The target was a TerB family tellurite resistance protein from Bacteroidota, possibly a single domain of it.

Target sequence: MQNESYHLGLLHFVHLLVTVDGHIDERERAAILAIKKEENISDKVFHDFEMKAESASEPEIYTDGIAYFAAYTDEEKLAAFVHLYKLAEADASITNKEVRFLLYGLKATKISFEDVVLTAGMSGK

Starting nanobody, numbered sequentially along the chain: QVQLVESGGALVQPGGSLRLSCAASGFLFDFDVARWYRQAPGKEREWVAGMAIQEDVKSYEDSVKGRFTISRDDARNTVYLQMNSLKPEDTAVYYCNVKGKDDYWGQGTQVTVSS

All structures and outcomes here were computed, not measured, with each change judged by how a predictive model rated the interface.

## Variant 1: G50V and Q54W

With G50V and Q54W in the nanobody's CDR2, the variant scored below the starting design, which remained the baseline. Both changes added hydrophobic bulk, but neither sequence could be placed reliably on the target, so no contacts explained the decline.

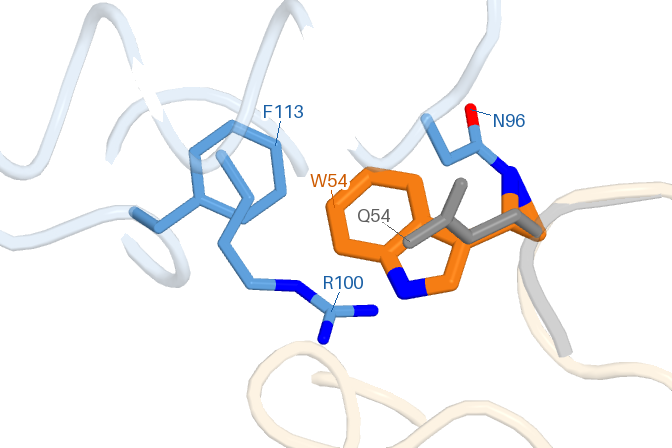
Q54W near target Asn96, Arg100 and Phe113, with the old binder laid onto the new pose, the old side chain gray, the new one orange and target residues blue. Throughout, dashed lines are the polar contacts of just the one model drawn; a bond that most other predictions lack is treated as absent in the text.

## Variant 2: M51H and V57S

M51H and V57S were predicted to destabilize the complex and were dropped. They made two hydrophobic CDR2 positions polar, but the binding mode stayed too uncertain to show why that hurt.

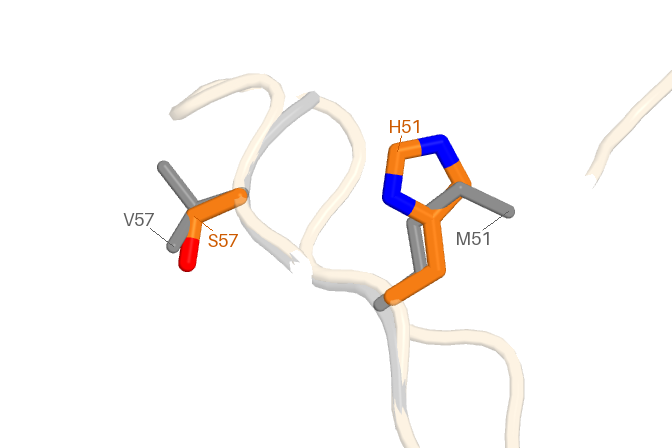
V57S and M51H, with the old binder laid onto the new pose and no target residue close enough to draw.

## Variant 3: A52W and E55L

The modelled interface deteriorated with A52W and E55L. A large aromatic ring and a leucine in place of an acid made CDR2 greasier without giving it a definite site on the target.

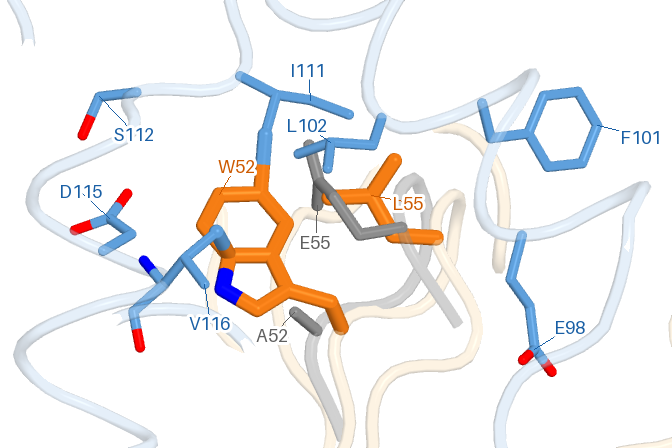
E55L and A52W near target residues including Phe101, Leu102 and Ile111, with the old binder laid onto the new pose.

## Variant 4: G50Y and E55L

Pairing G50Y with E55L also came out behind in the prediction. This added an aromatic ring at another CDR2 position, again with no dependable contacts to interpret. The starting design stayed the baseline.

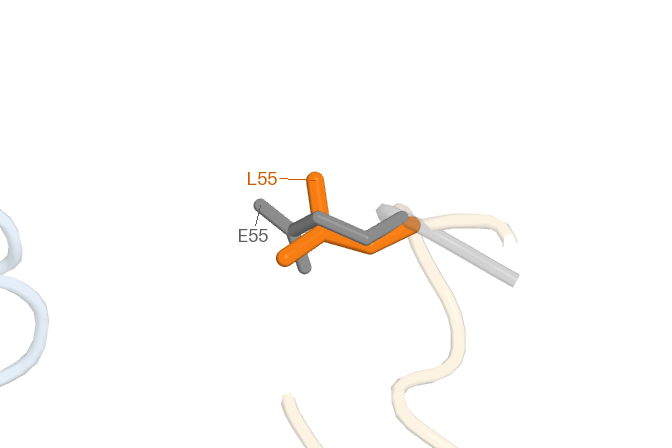
E55L, with the old binder laid onto the new pose and no target residue within drawing range.

## Variant 5: V33L and Q54K

V33L in CDR1 and Q54K in CDR2 were predicted to stabilize the complex, and both were carried forward. The nanobody now had a defined position, with its Leu33 resting against Thr63, Asp64 and Ala67 of a target helix. Leucine reaches farther than valine and may have covered the surface beside the small alanine better. Lys54 made no consistent contact, though its contribution could not be separated out.

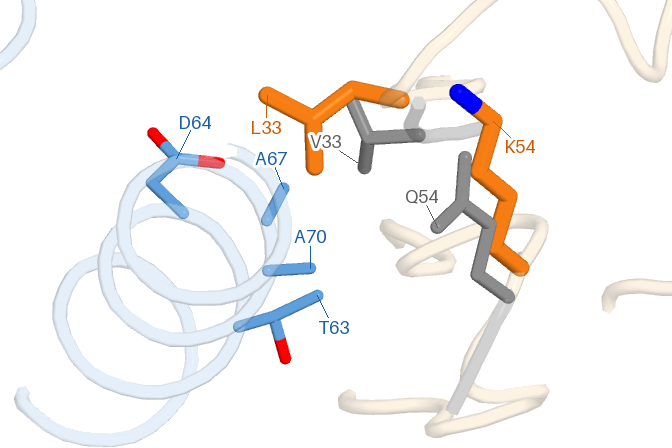
V33L and Q54K with target Thr63, Asp64, Ala67 and Ala70.

## Variant 6: R35L and E55S

R35L and E55S scored far below the new baseline and left the binding mode uncertain. The binder's Arg35, in CDR1, had formed a salt bridge with target Asp64, despite lying near the like charge of target Lys52. Its Glu55 had leaned on target Ile66 and Ala70. Leucine cannot form that bridge and serine has little reach, so either loss could have mattered.

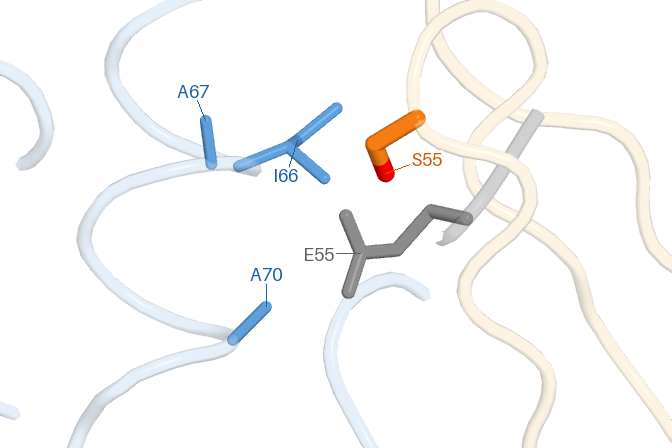
E55S with target Ile66, Ala67 and Ala70.

## Variant 7: K99E and G100K

The modelled interface improved greatly with K99E and G100K in CDR3, and this variant became the baseline. The binder's Lys99 had only grazed target Tyr68, whereas Glu99 lay against it and formed a hydrogen bond. A carboxylate is a good acceptor for a tyrosine hydroxyl, which plausibly explained the gain. Position 100 had no lasting contact before or after, but an indirect effect of replacing its flexible glycine remained possible.

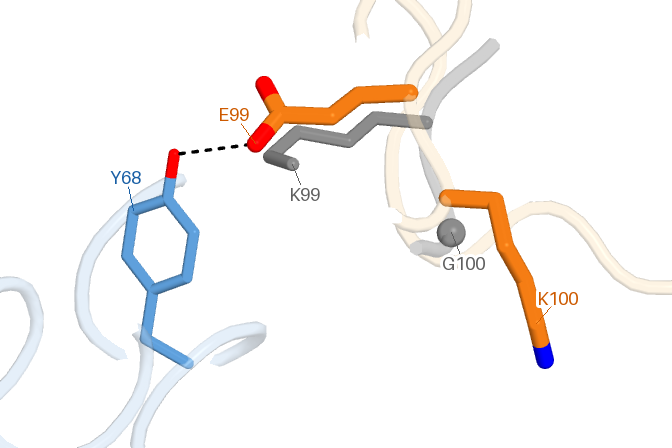
K99E and G100K with target Tyr68.

## Variant 8: L33A and E55A

With L33A and E55A, the nanobody was expected to be a much weaker binder, and its placement became unreliable. Leu33 had covered target Thr63, Asp64 and Ala67, while Glu55 had met Ile66 and Ala70. Cutting both back to methyl groups probably removed too much of the surface that fitted this helix.

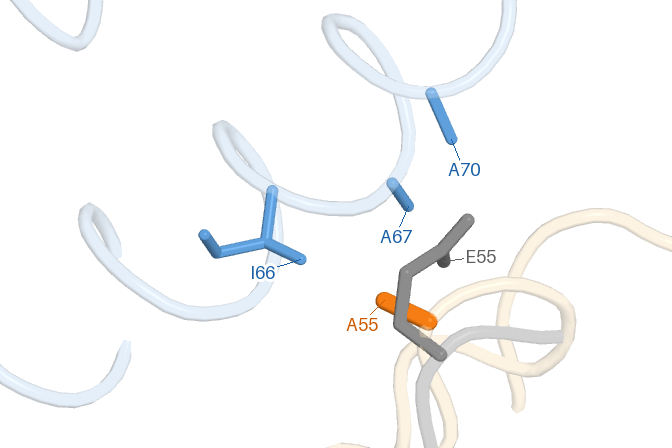
E55A with target Ile66, Ala67 and Ala70, the variant laid onto the earlier design's pose.

## Variant 9: K58H and S59Q

K58H and S59Q in CDR2 came out ahead in the prediction and joined the baseline. The binder's Ser59 had touched target Pro59 and hydrogen-bonded to its backbone and to Thr63. Gln59 gave up those bonds but spread across Pro59, Tyr62 and Thr63, suggesting that broader coverage was worth more here. His58 lost the faint contact that Lys58 had made with Thr63, leaving its role unclear.

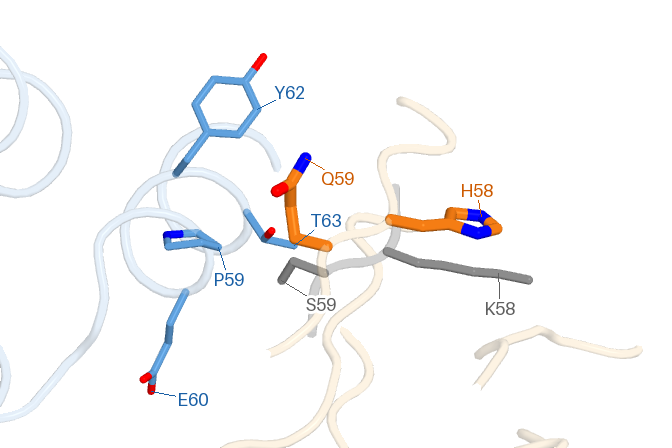
S59Q and K58H with target Pro59, Glu60, Tyr62 and Thr63.

## Variant 10: G50Y and E99D

G50Y and E99D were predicted to destabilize the complex severely, and no clear binding mode survived. The binder's Gly50 had just brushed target Thr63, where a tyrosine may not have had room. Aspartate kept the charge of Glu99 but is one carbon shorter, which may have put target Tyr68 beyond hydrogen-bonding reach.

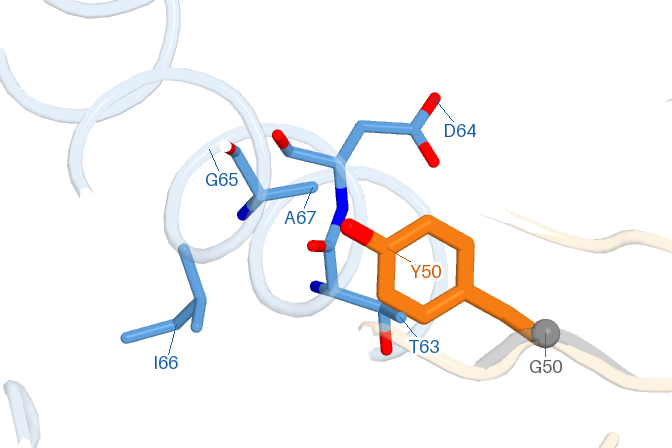
G50Y with target residues Thr63 through Ala67, the variant laid onto the earlier design's pose.

## Variant 11: D32N and R35S

The CDR1 changes D32N and R35S fell far behind in the prediction, leaving the nanobody without a settled position. Its Asp32 had made only marginal contact with target Ala67, while Arg35 had supplied the salt bridge to Asp64. As in variant 6, removing the arginine accompanied a large decline, suggesting that the bridge outweighed any repulsion from target Lys52.

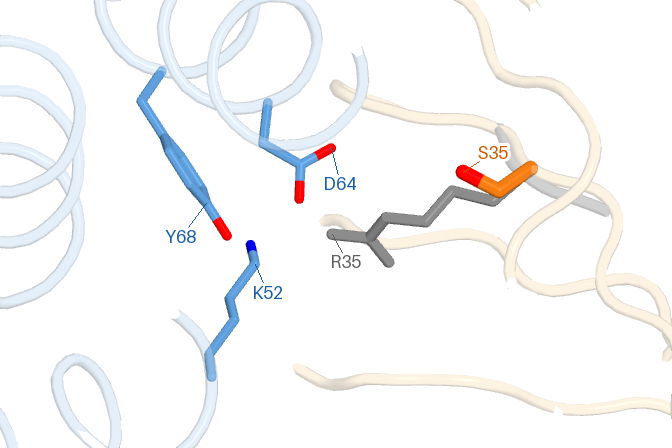
R35S with target Lys52, Asp64 and Tyr68, the variant laid onto the earlier design's pose.

## Variant 12: G50N and E55D

G50N with E55D scored well below the baseline, a large drop that left the pose unresolved. In this baseline, the binder's Glu55 touched target Ile66 and Ala70 and also loop residues Leu106 and Lys107, hydrogen-bonding to the Lys107 backbone. The shorter aspartate may have failed to span helix and loop, and asparagine may have crowded target Thr63 where Gly50 had fitted.

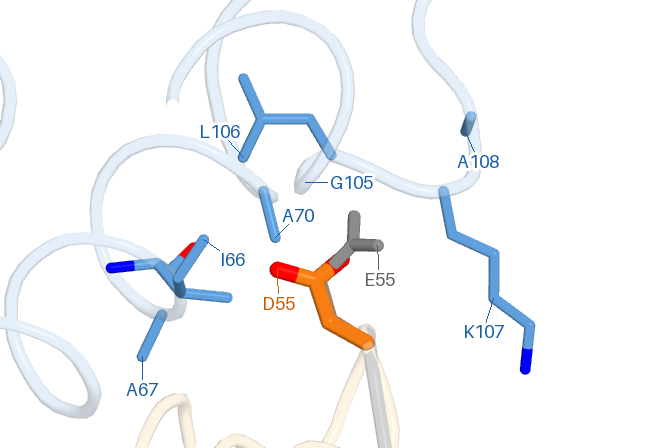
E55D with target residues including Ile66, Ala70, Leu106 and Lys107, the variant laid onto the earlier design's pose.

## Variant 13: D56R and V57M

The modelled interface deteriorated sharply with D56R and V57M, and the binding mode was no longer clear. The binder's Asp56 had skimmed target Lys107, so an arginine there could have brought like charges together. Val57 had nestled against target Tyr62 and Ile66, a spot that may suit a compact branched side chain better than a long, flexible methionine.

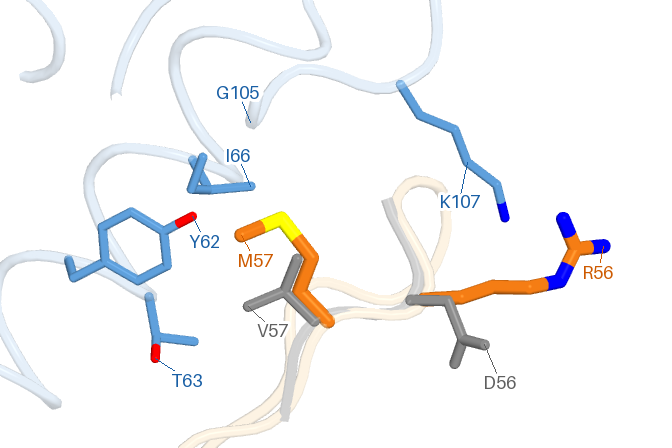
V57M and D56R with target residues including Tyr62, Ile66 and Lys107, the variant laid onto the earlier design's pose.

## Variant 14: E55S and Q59H

A much weaker binder was expected from E55S and Q59H, which could not be positioned with confidence. Serine was probably too short to replace Glu55 between the target's helix and the Lys107 backbone. A rigid histidine ring might also have followed target Pro59, Tyr62 and Thr63 less well than glutamine had.

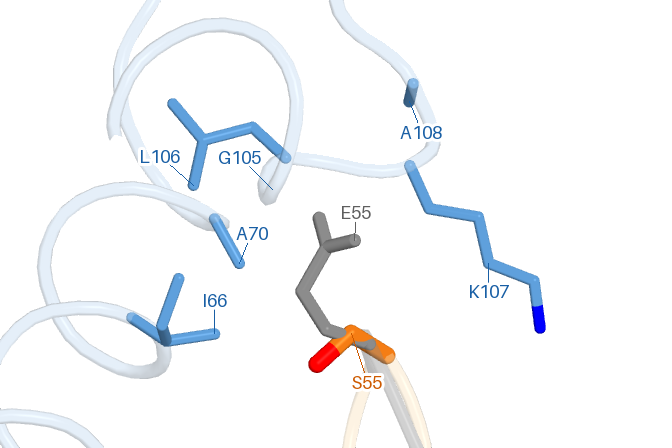
E55S with target residues including Ile66, Ala70, Leu106 and Lys107, the variant laid onto the earlier design's pose.

## Variant 15: D32N and L33I

D32N and L33I scored about level with the baseline, which was retained. The binder's Asn32 grazed target Ala67 just as Asp32 had. Ile33 kept the contacts with target Asp64 and Ala67 but exchanged Thr63 for Tyr68, and the binder's Lys54 lost a contact it had by then made with Ala70. Position 33 thus seemed to accept either isomer. The tolerance of D32N here also pointed to R35S as the likelier cause of the decline in variant 11.

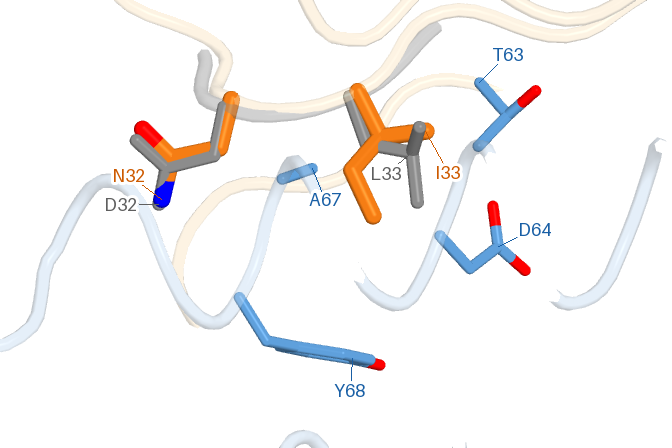
L33I and D32N with target Thr63, Asp64, Ala67 and Tyr68.

## Variant 16: E55D and H58T

E55D and H58T came out behind in the prediction, although the pose held. The binder's Asp55 kept only target Ile66, losing Ala70, Leu106 and Lys107 along with the backbone hydrogen bond. Thr58 made a light contact with target Thr63, where His58 had made none, and the binder's Val57 lost touch with Tyr62. With the charge at position 55 unchanged, the missing contacts suggested that glutamate's length mattered.

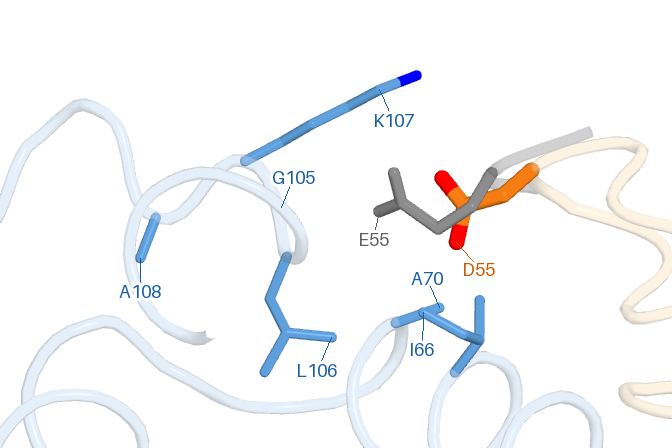
E55D with target residues including Ile66, Ala70, Leu106 and Lys107.

## Variant 17: A52S and E55D

A52S together with E55D was predicted to destabilize the complex greatly, and the pose became uncertain. The binder's Ala52 had sat against target Ile66 and Ala67, a nonpolar patch with little to offer a serine hydroxyl. Since variant 16 had held its pose with Asp55, the serine probably added to the cost of shortening Glu55.

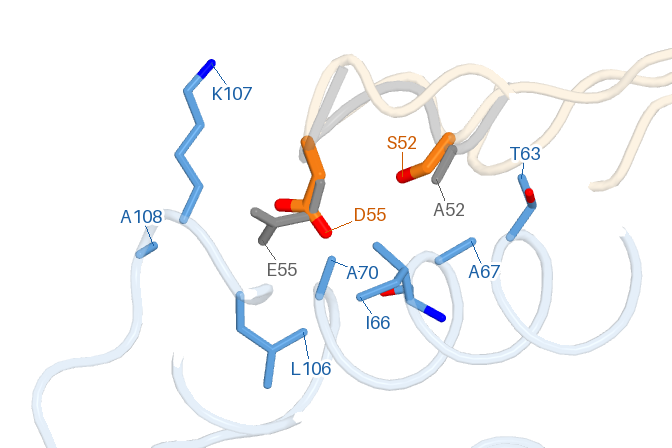
E55D and A52S with target residues including Ile66, Ala67 and Lys107, the variant laid onto the earlier design's pose.

## The resulting design

Variant 9 was the best overall. It carried V33L, Q54K, K58H, S59Q, K99E and G100K, had a confidently modelled interface and was expected to be a much stronger binder than the starting design.

Final sequence: QVQLVESGGALVQPGGSLRLSCAASGFLFDFDLARWYRQAPGKEREWVAGMAIKEDVHQYEDSVKGRFTISRDDARNTVYLQMNSLKPEDTAVYYCNVEKKDDYWGQGTQVTVSS

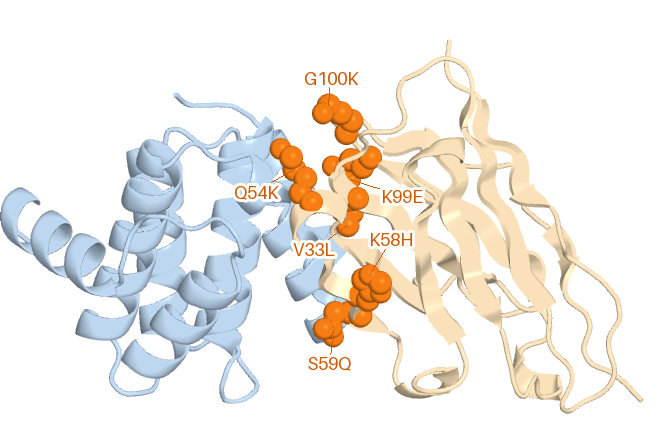
The whole final complex, with the target pale blue, the binder pale orange and the side chains that differ from the start shown as orange spheres.

## What the predictions favor

Because changes came in pairs, each residue's role was an inference. The predictions favored close coverage of the target's helical surface from Pro59 to Ala70. On the binder, that meant leucine or isoleucine at 33 against Asp64 and Ala67, a small nonpolar Ala52 against Ile66 and Ala67, and a compact Val57 against Tyr62 and Ile66. Gln59 covered Pro59, Tyr62 and Thr63, while framework Trp47 met Pro59 and Glu60, and Lys54 touched Ala70.

They also favored long charged side chains at the polar anchors: the binder's Arg35 for target Asp64, Glu99 for Tyr68, and Glu55 reaching from the helix to the Lys107 backbone. The changes to avoid, on this evidence, were shortening either glutamate, removing Arg35, trimming position 33 to alanine, enlarging Gly50, making position 52 polar, and combining a positive charge at 56 with a longer side chain at 57.